Biochemist: The starting design is a 120-residue nanobody against a hemoglobin from Bacteroidota, or possibly one domain of it.

The target sequence is: MEEIMKVLNYQPADVLDRYIDHPVSGMNQFFVDHPLHKSRAKLWELFQGWMHLASEPPDGEEMKDMLFFYNRLIEMMNLCYVLTQKNKKV

The nanobody sequence is: EVQLLESGGGEVQPGGSLRLSCAASGFTVSDYLMSWYRQAPGKQREWVSVIFSDGNTRYAESVKGRFTISRDNAKNTLYLQMSSLRAEDTAVYYCARLGLDELGIASPSWGQGTLVTVKP

How does it sit on the target?

Structural biologist: All structures and binding outcomes here are computed predictions, not assay measurements. Numbering runs sequentially along each chain, without an antibody scheme.

In the binder's CDR3 loop, Leu98, Leu100 and Ala106 gather around target Trp44, Ile105 lies against target Ile74 and Glu75, and the backbone hydrogen-bonds to target Arg40, Tyr70, Asn71 and Asn78. Leu33 in CDR1 meets target Met51, while Phe52, Asn56 and Arg58 in CDR2 cover target Met51 and His52. Framework Trp47 rests on target Pro58 and Met63.

Biochemist: What happens in the first trial, Leu98Lys in the binder's CDR3?

Structural biologist: The variant is predicted to bind more weakly. Leucine lies against target Trp44 and Leu67, whereas the lysine version cannot be placed reliably. A charge is probably costly among those nonpolar side chains. The starting design remains the current lead.

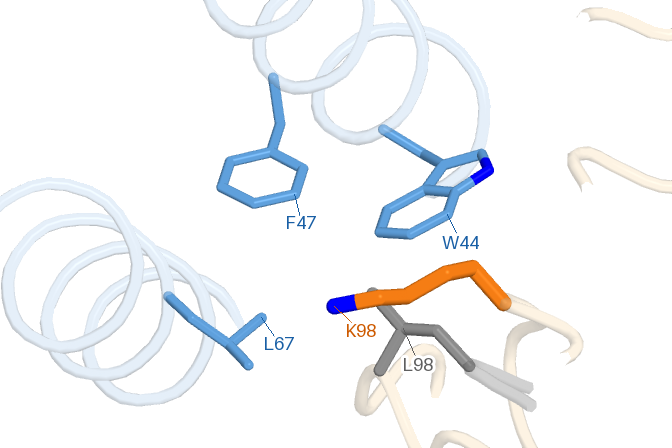
Binder Leu98Lys is shown with the old side chain gray, the new one orange, and target Trp44, Phe47 and Leu67 blue. The close-ups each come from a single predicted structure, whose polar contacts are dashed; only those that persist from model to model count as bonds in the text.

Biochemist: And Ala106Thr, further along that loop?

Structural biologist: It is expected to reduce affinity and is set aside. Alanine fits against target Trp44 and Tyr70, with its backbone bonded to target Asn71. Threonine yields no dependable arrangement, so I can only infer that its larger, branched side chain crowds the spot.

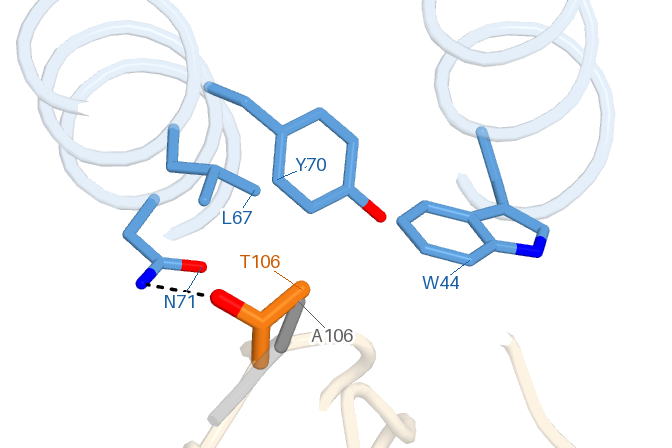
Binder Ala106Thr is shown beside target Trp44, Leu67, Tyr70 and Asn71.

Biochemist: What about Leu98Ile?

Structural biologist: Predicted binding is about the same, so leucine stays. Isoleucine only grazes target Trp44, where leucine contacts both that ring and target Leu67. Together with the lysine result, this suggests that nonpolar character matters more here than exact packing.

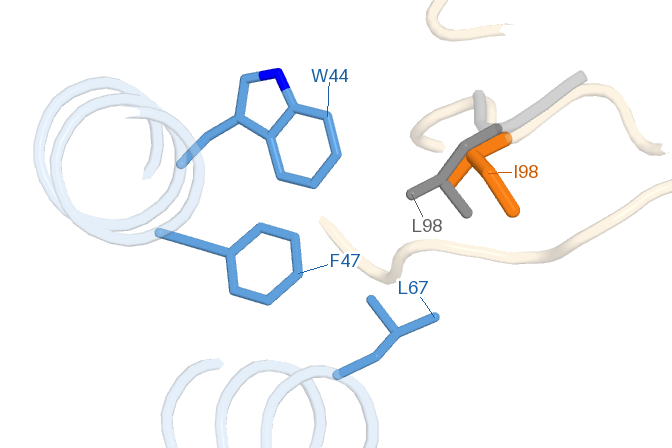
Binder Leu98Ile appears with target Trp44, Phe47 and Leu67.

Biochemist: How does Ile105Gln in CDR3 fare?

Structural biologist: Expected affinity hardly moves, and the current lead stands. Isoleucine leans on target Ile74 and Glu75. Glutamine lies against target Asn71 and Ile74 and hydrogen-bonds to the backbone of that asparagine, perhaps an even exchange.

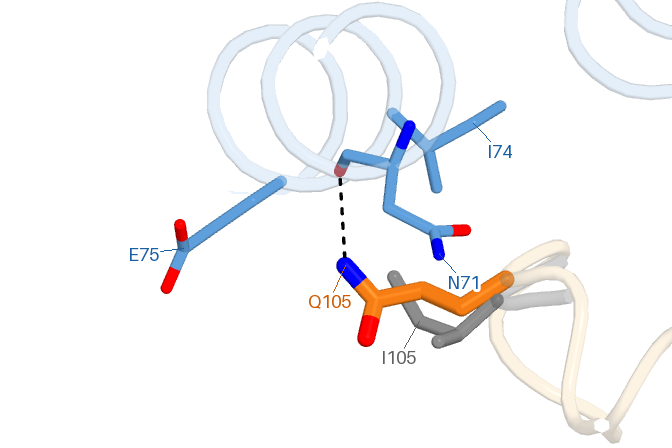
Binder Ile105Gln is drawn with target Asn71, Ile74 and Glu75.

Biochemist: And next door, Gly104Leu?

Structural biologist: By the model, that design is less likely to bind, so glycine stays. Its backbone hydrogen-bonds to target Tyr70, while the leucine variant has no convincing placement. There may be no room for a side chain, or the loop may need backbone angles that glycine adopts most easily.

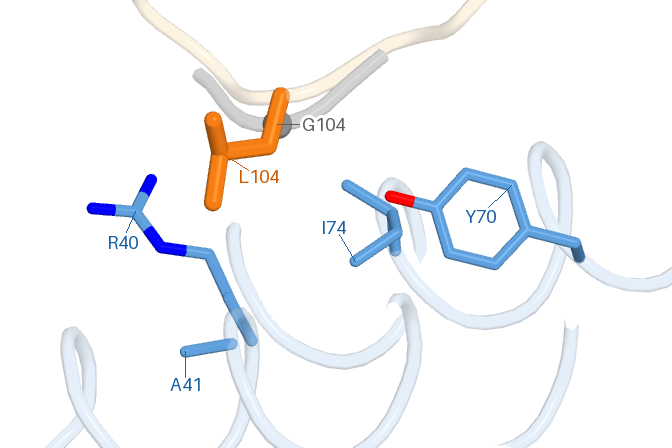
Binder Gly104Leu is shown near target Arg40, Ala41, Tyr70 and Ile74.

Biochemist: What does Ile105Lys do?

Structural biologist: It leaves predicted binding essentially unchanged and is not adopted. Lysine keeps isoleucine's contacts with target Ile74 and Glu75, reaches target Asn71, and forms a salt bridge with the glutamate. The cost of stripping water from the charges may cancel their attraction.

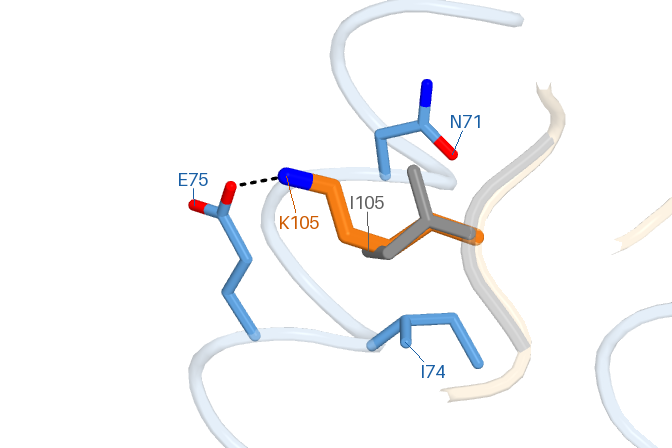
Binder Ile105Lys appears beside target Asn71, Ile74 and Glu75.

Biochemist: And Ile105Leu?

Structural biologist: The model rates it about as likely to bind, so isoleucine remains. Leucine adds target Asn71 to the existing contacts with target Ile74 and Glu75, and binder Asn56 gains a hydrogen bond to target His52. In this background, position 105 seems to accept quite different side chains.

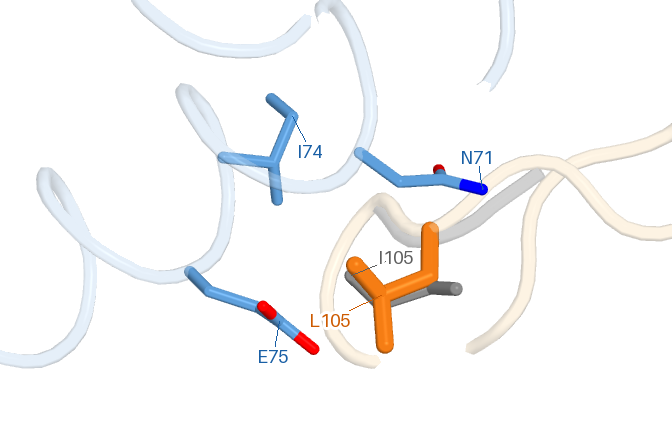
Binder Ile105Leu is shown with target Asn71, Ile74 and Glu75.

Biochemist: Over in CDR2, what comes of Asn56Gln?

Structural biologist: No real change in affinity is expected, and it is not carried forward. Both side chains touch target His52, and the longer glutamine also hydrogen-bonds to it. That bond may merely replace one with water.

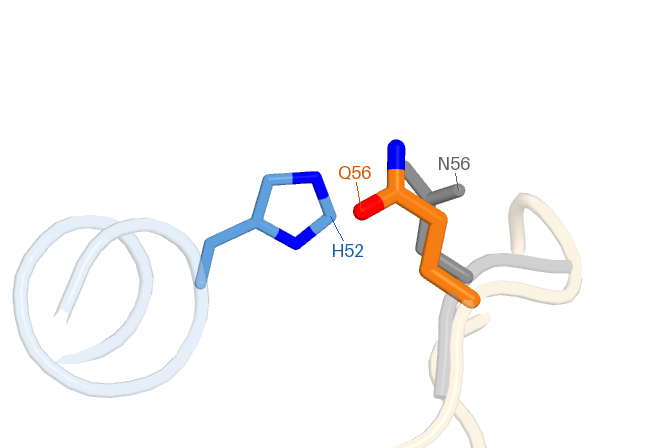
Binder Asn56Gln is drawn next to target His52.

Biochemist: Back in CDR3, how about Gly104Ile?

Structural biologist: Weaker binding is predicted, and glycine is retained. The model cannot settle on a complex, so the fate of the backbone bond to target Tyr70 is unknown. As with leucine, crowding or backbone strain is plausible.

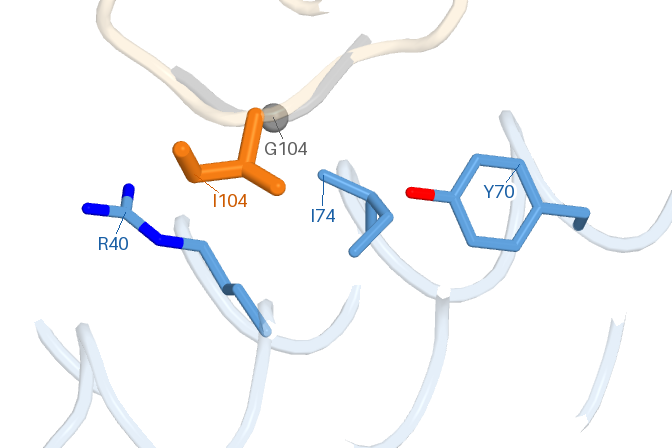
Binder Gly104Ile appears near target Arg40, Tyr70 and Ile74.

Biochemist: What about Leu100Pro in the same loop?

Structural biologist: This variant is predicted to bind more tightly and becomes the current lead. Leucine touches target Trp44 and Tyr70, while proline keeps only the tryptophan, so contacts alone do not explain the gain. Proline's ring restricts the backbone and may hold CDR3 nearer its bound shape.

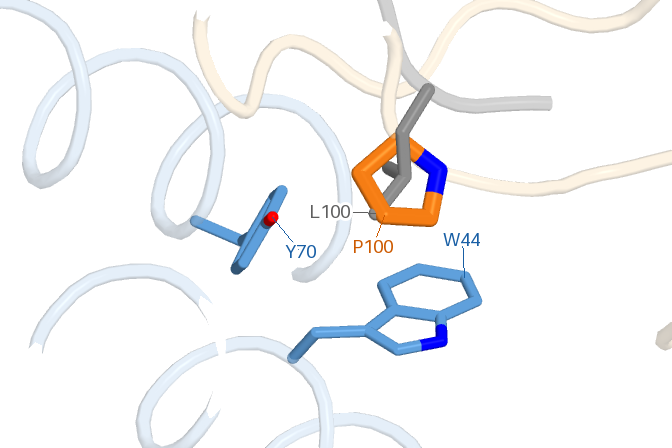
Binder Leu100Pro is shown with target Trp44 and Tyr70.

Biochemist: With binder Pro100 in place, how does Asn56Gln fare?

Structural biologist: Predicted binding is again level with the current lead, so asparagine stays. Glutamine once more preserves the contact with target His52 and adds a hydrogen bond, which appears to be worth little in either background.

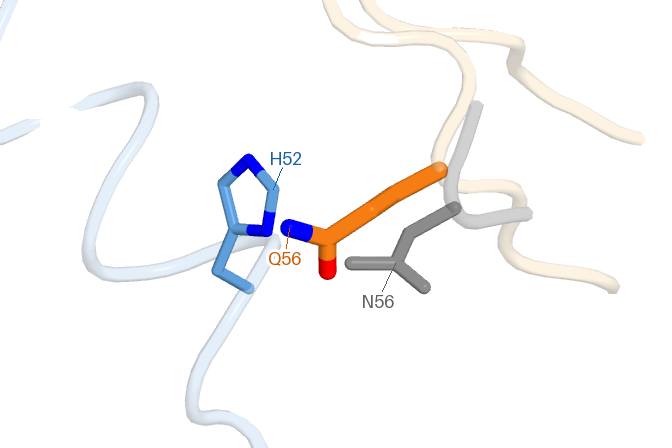
Binder Asn56Gln appears alongside target His52.

Biochemist: And Gly104Met?

Structural biologist: It is expected to reduce affinity sharply and is dropped. Glycine's backbone bonds to target Tyr70, but methionine gives no trustworthy structure to compare. Even a flexible, unbranched side chain seems too much for this part of CDR3.

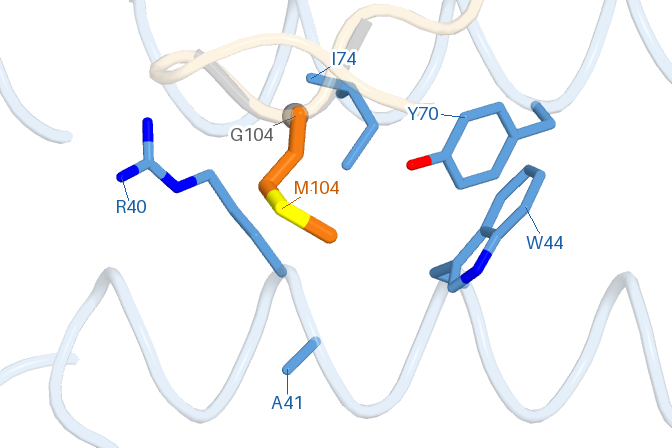
Binder Gly104Met is drawn among target Arg40, Ala41, Trp44, Tyr70 and Ile74.

Biochemist: In CDR1, what does Leu33Val do?

Structural biologist: It is expected to enhance affinity and joins Pro100 in the current lead. Leucine by now touches target Trp44 and Met51, whereas valine touches target Trp44 and Gln48. Binder Ser53 gains a hydrogen bond to that glutamine and binder Leu98 reaches target Met51, although binder Trp47 loses target Met63. The shorter side chain may let neighboring loops settle against the target helix.

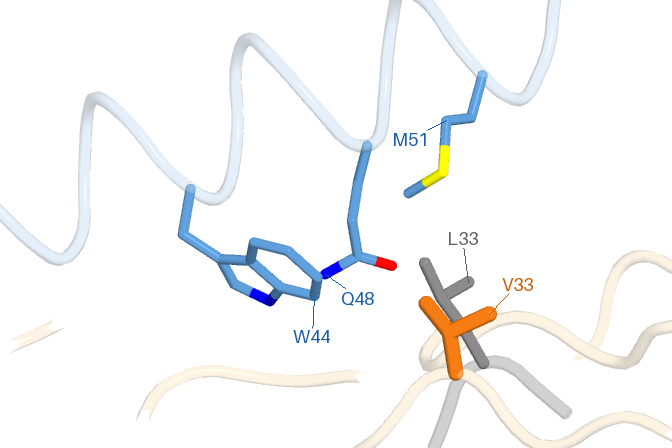
Binder Leu33Val is shown beside target Trp44, Gln48 and Met51.

Biochemist: How does Ala106Tyr in CDR3 compare?

Structural biologist: That design is far less likely to bind, by the model, so alanine stays. Tyrosine keeps the contacts with target Trp44 and Tyr70 and the backbone bond to target Asn71, and adds target Leu67. However, binder Ser53 loses its bond to target Gln48, and binder Leu98 leaves target Met51. The large ring probably makes room for itself at the expense of the wider interface.

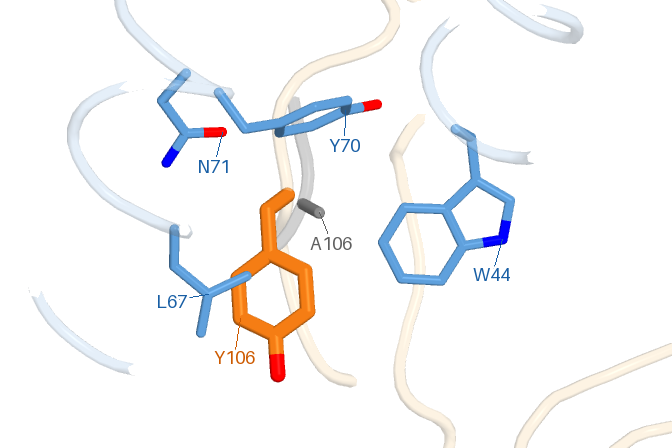
Binder Ala106Tyr appears with target Trp44, Leu67, Tyr70 and Asn71.

Biochemist: And Pro100Tyr?

Structural biologist: Much weaker binding is predicted, and the current lead is unchanged. Proline rests on target Trp44, while the tyrosine variant's position on the target is uncertain. Added bulk, lost backbone restraint or both could be responsible.

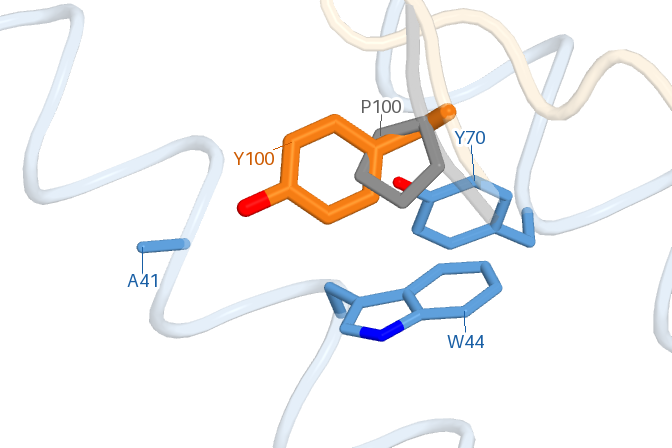
Binder Pro100Tyr is drawn near target Ala41, Trp44 and Tyr70.

Biochemist: What about Leu103Glu, also in CDR3?

Structural biologist: Expected affinity is much the same, and leucine is kept. Either residue hydrogen-bonds to target Arg40 and Asn78 through its backbone, which probably explains why exchanging a nonpolar side chain for an acidic one matters so little.

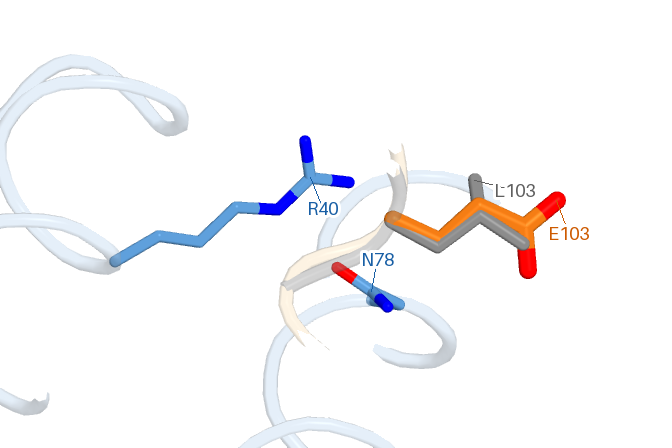
Binder Leu103Glu is shown with target Arg40 and Asn78.

Biochemist: Toward the end of CDR3, what comes of Pro108Tyr?

Structural biologist: By the model, it is more likely to bind, and the replacement enters the current lead. Proline has no consistent target contact, and tyrosine only brushes target Pro58, Met63 and Leu67. Elsewhere, binder Arg58 gains contact with target His52, while binder Ala106 loses target Trp44. Such modest shifts offer no clear explanation, though tyrosine may shelter a nonpolar edge or let the loop adjust.

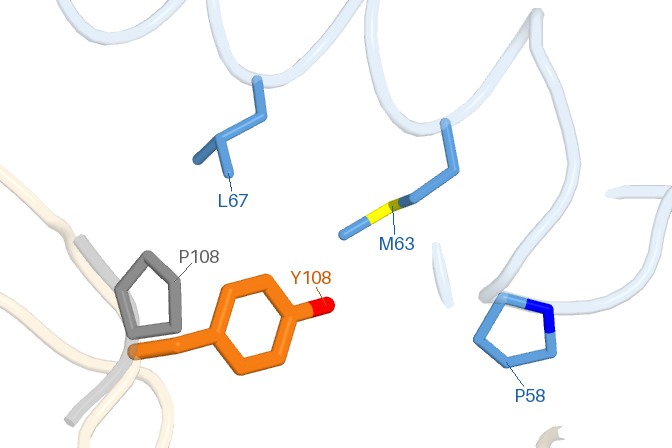
Binder Pro108Tyr appears beside target Pro58, Met63 and Leu67.

Biochemist: How does Pro100Ile fare?

Structural biologist: It is predicted to bind far more weakly, so proline remains. Both residues touch target Trp44, but binder Val33 loses target Trp44 and Gln48, and binder Trp47 loses its backbone bond to target Asp59. In return, binder Arg58 bonds to the backbone of target His52 and binder Tyr108 settles on target Leu67. I infer that proline helps seat the whole binder in a way that nonpolar contact alone cannot.

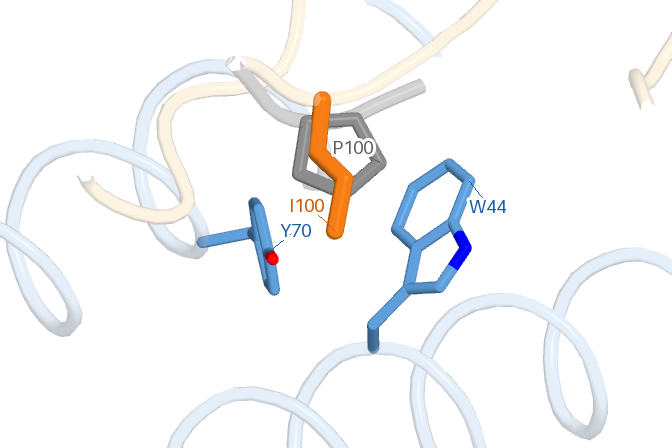
Binder Pro100Ile is drawn with target Trp44 and Tyr70.

Biochemist: And Ile105Lys on the current lead?

Structural biologist: Here it is expected to reduce affinity, and isoleucine stays. Lysine retains the contacts with target Asn71, Ile74 and Glu75 and again forms the salt bridge. Binder Ala106 regains target Trp44, but binder Trp47 loses both its packing and its backbone bond with target Asp59. That distant loss may explain why a previously neutral replacement now carries a cost.

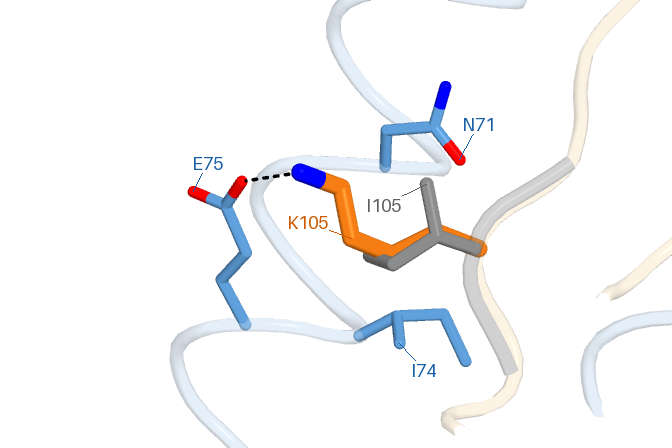
Binder Ile105Lys is shown near target Asn71, Ile74 and Glu75.

Biochemist: Which design comes out best overall?

Structural biologist: Leu33Val/Leu100Pro/Pro108Tyr, which is predicted to bind far more tightly than the start, although confidence in its modelled interface is moderate.

Its sequence is: EVQLLESGGGEVQPGGSLRLSCAASGFTVSDYVMSWYRQAPGKQREWVSVIFSDGNTRYAESVKGRFTISRDNAKNTLYLQMSSLRAEDTAVYYCARLGPDELGIASYSWGQGTLVTVKP

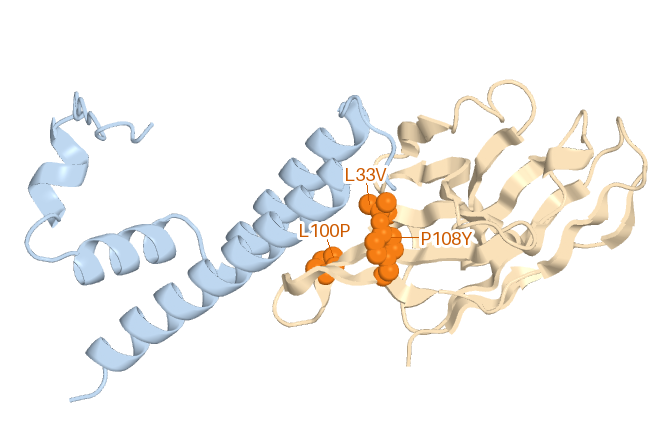
The whole complex shows the target in pale blue and the binder in pale orange, with the Leu33Val/Leu100Pro/Pro108Tyr side chains as orange spheres.

Biochemist: So what does this target want from a binder?

Structural biologist: The predictions favor compact, nonpolar side chains against its helices: binder Val33 and Pro100 on target Trp44, Ala106 on target Tyr70, and an aliphatic residue such as Leu98 by target Met51 and Leu67. They also favor glycine at binder position 104 and tyrosine over proline at 108. The backbone of binder residues 103, 104 and 106 supplies hydrogen bonds to target Asn78, Tyr70 and Asn71, respectively, while binder Ile105 lies along the same helix.

Beside that core, the binder's aromatic Trp47 covers target Pro57 through Asp59, and its Phe52 covers target Met51 and His52. Binder Ser53 bonds to target Gln48, and binder Arg58 to the target backbone. No trial varies those four, so their preferences are untested.

The predictions argue against lysine at binder position 98, bulk at 104 or 106, and giving up proline at 100. An added hydrogen bond at 56 or salt bridge at 105 brings no predicted gain. What they appear to favor is a side chain that suits its own spot while leaving the rest of the interface well seated.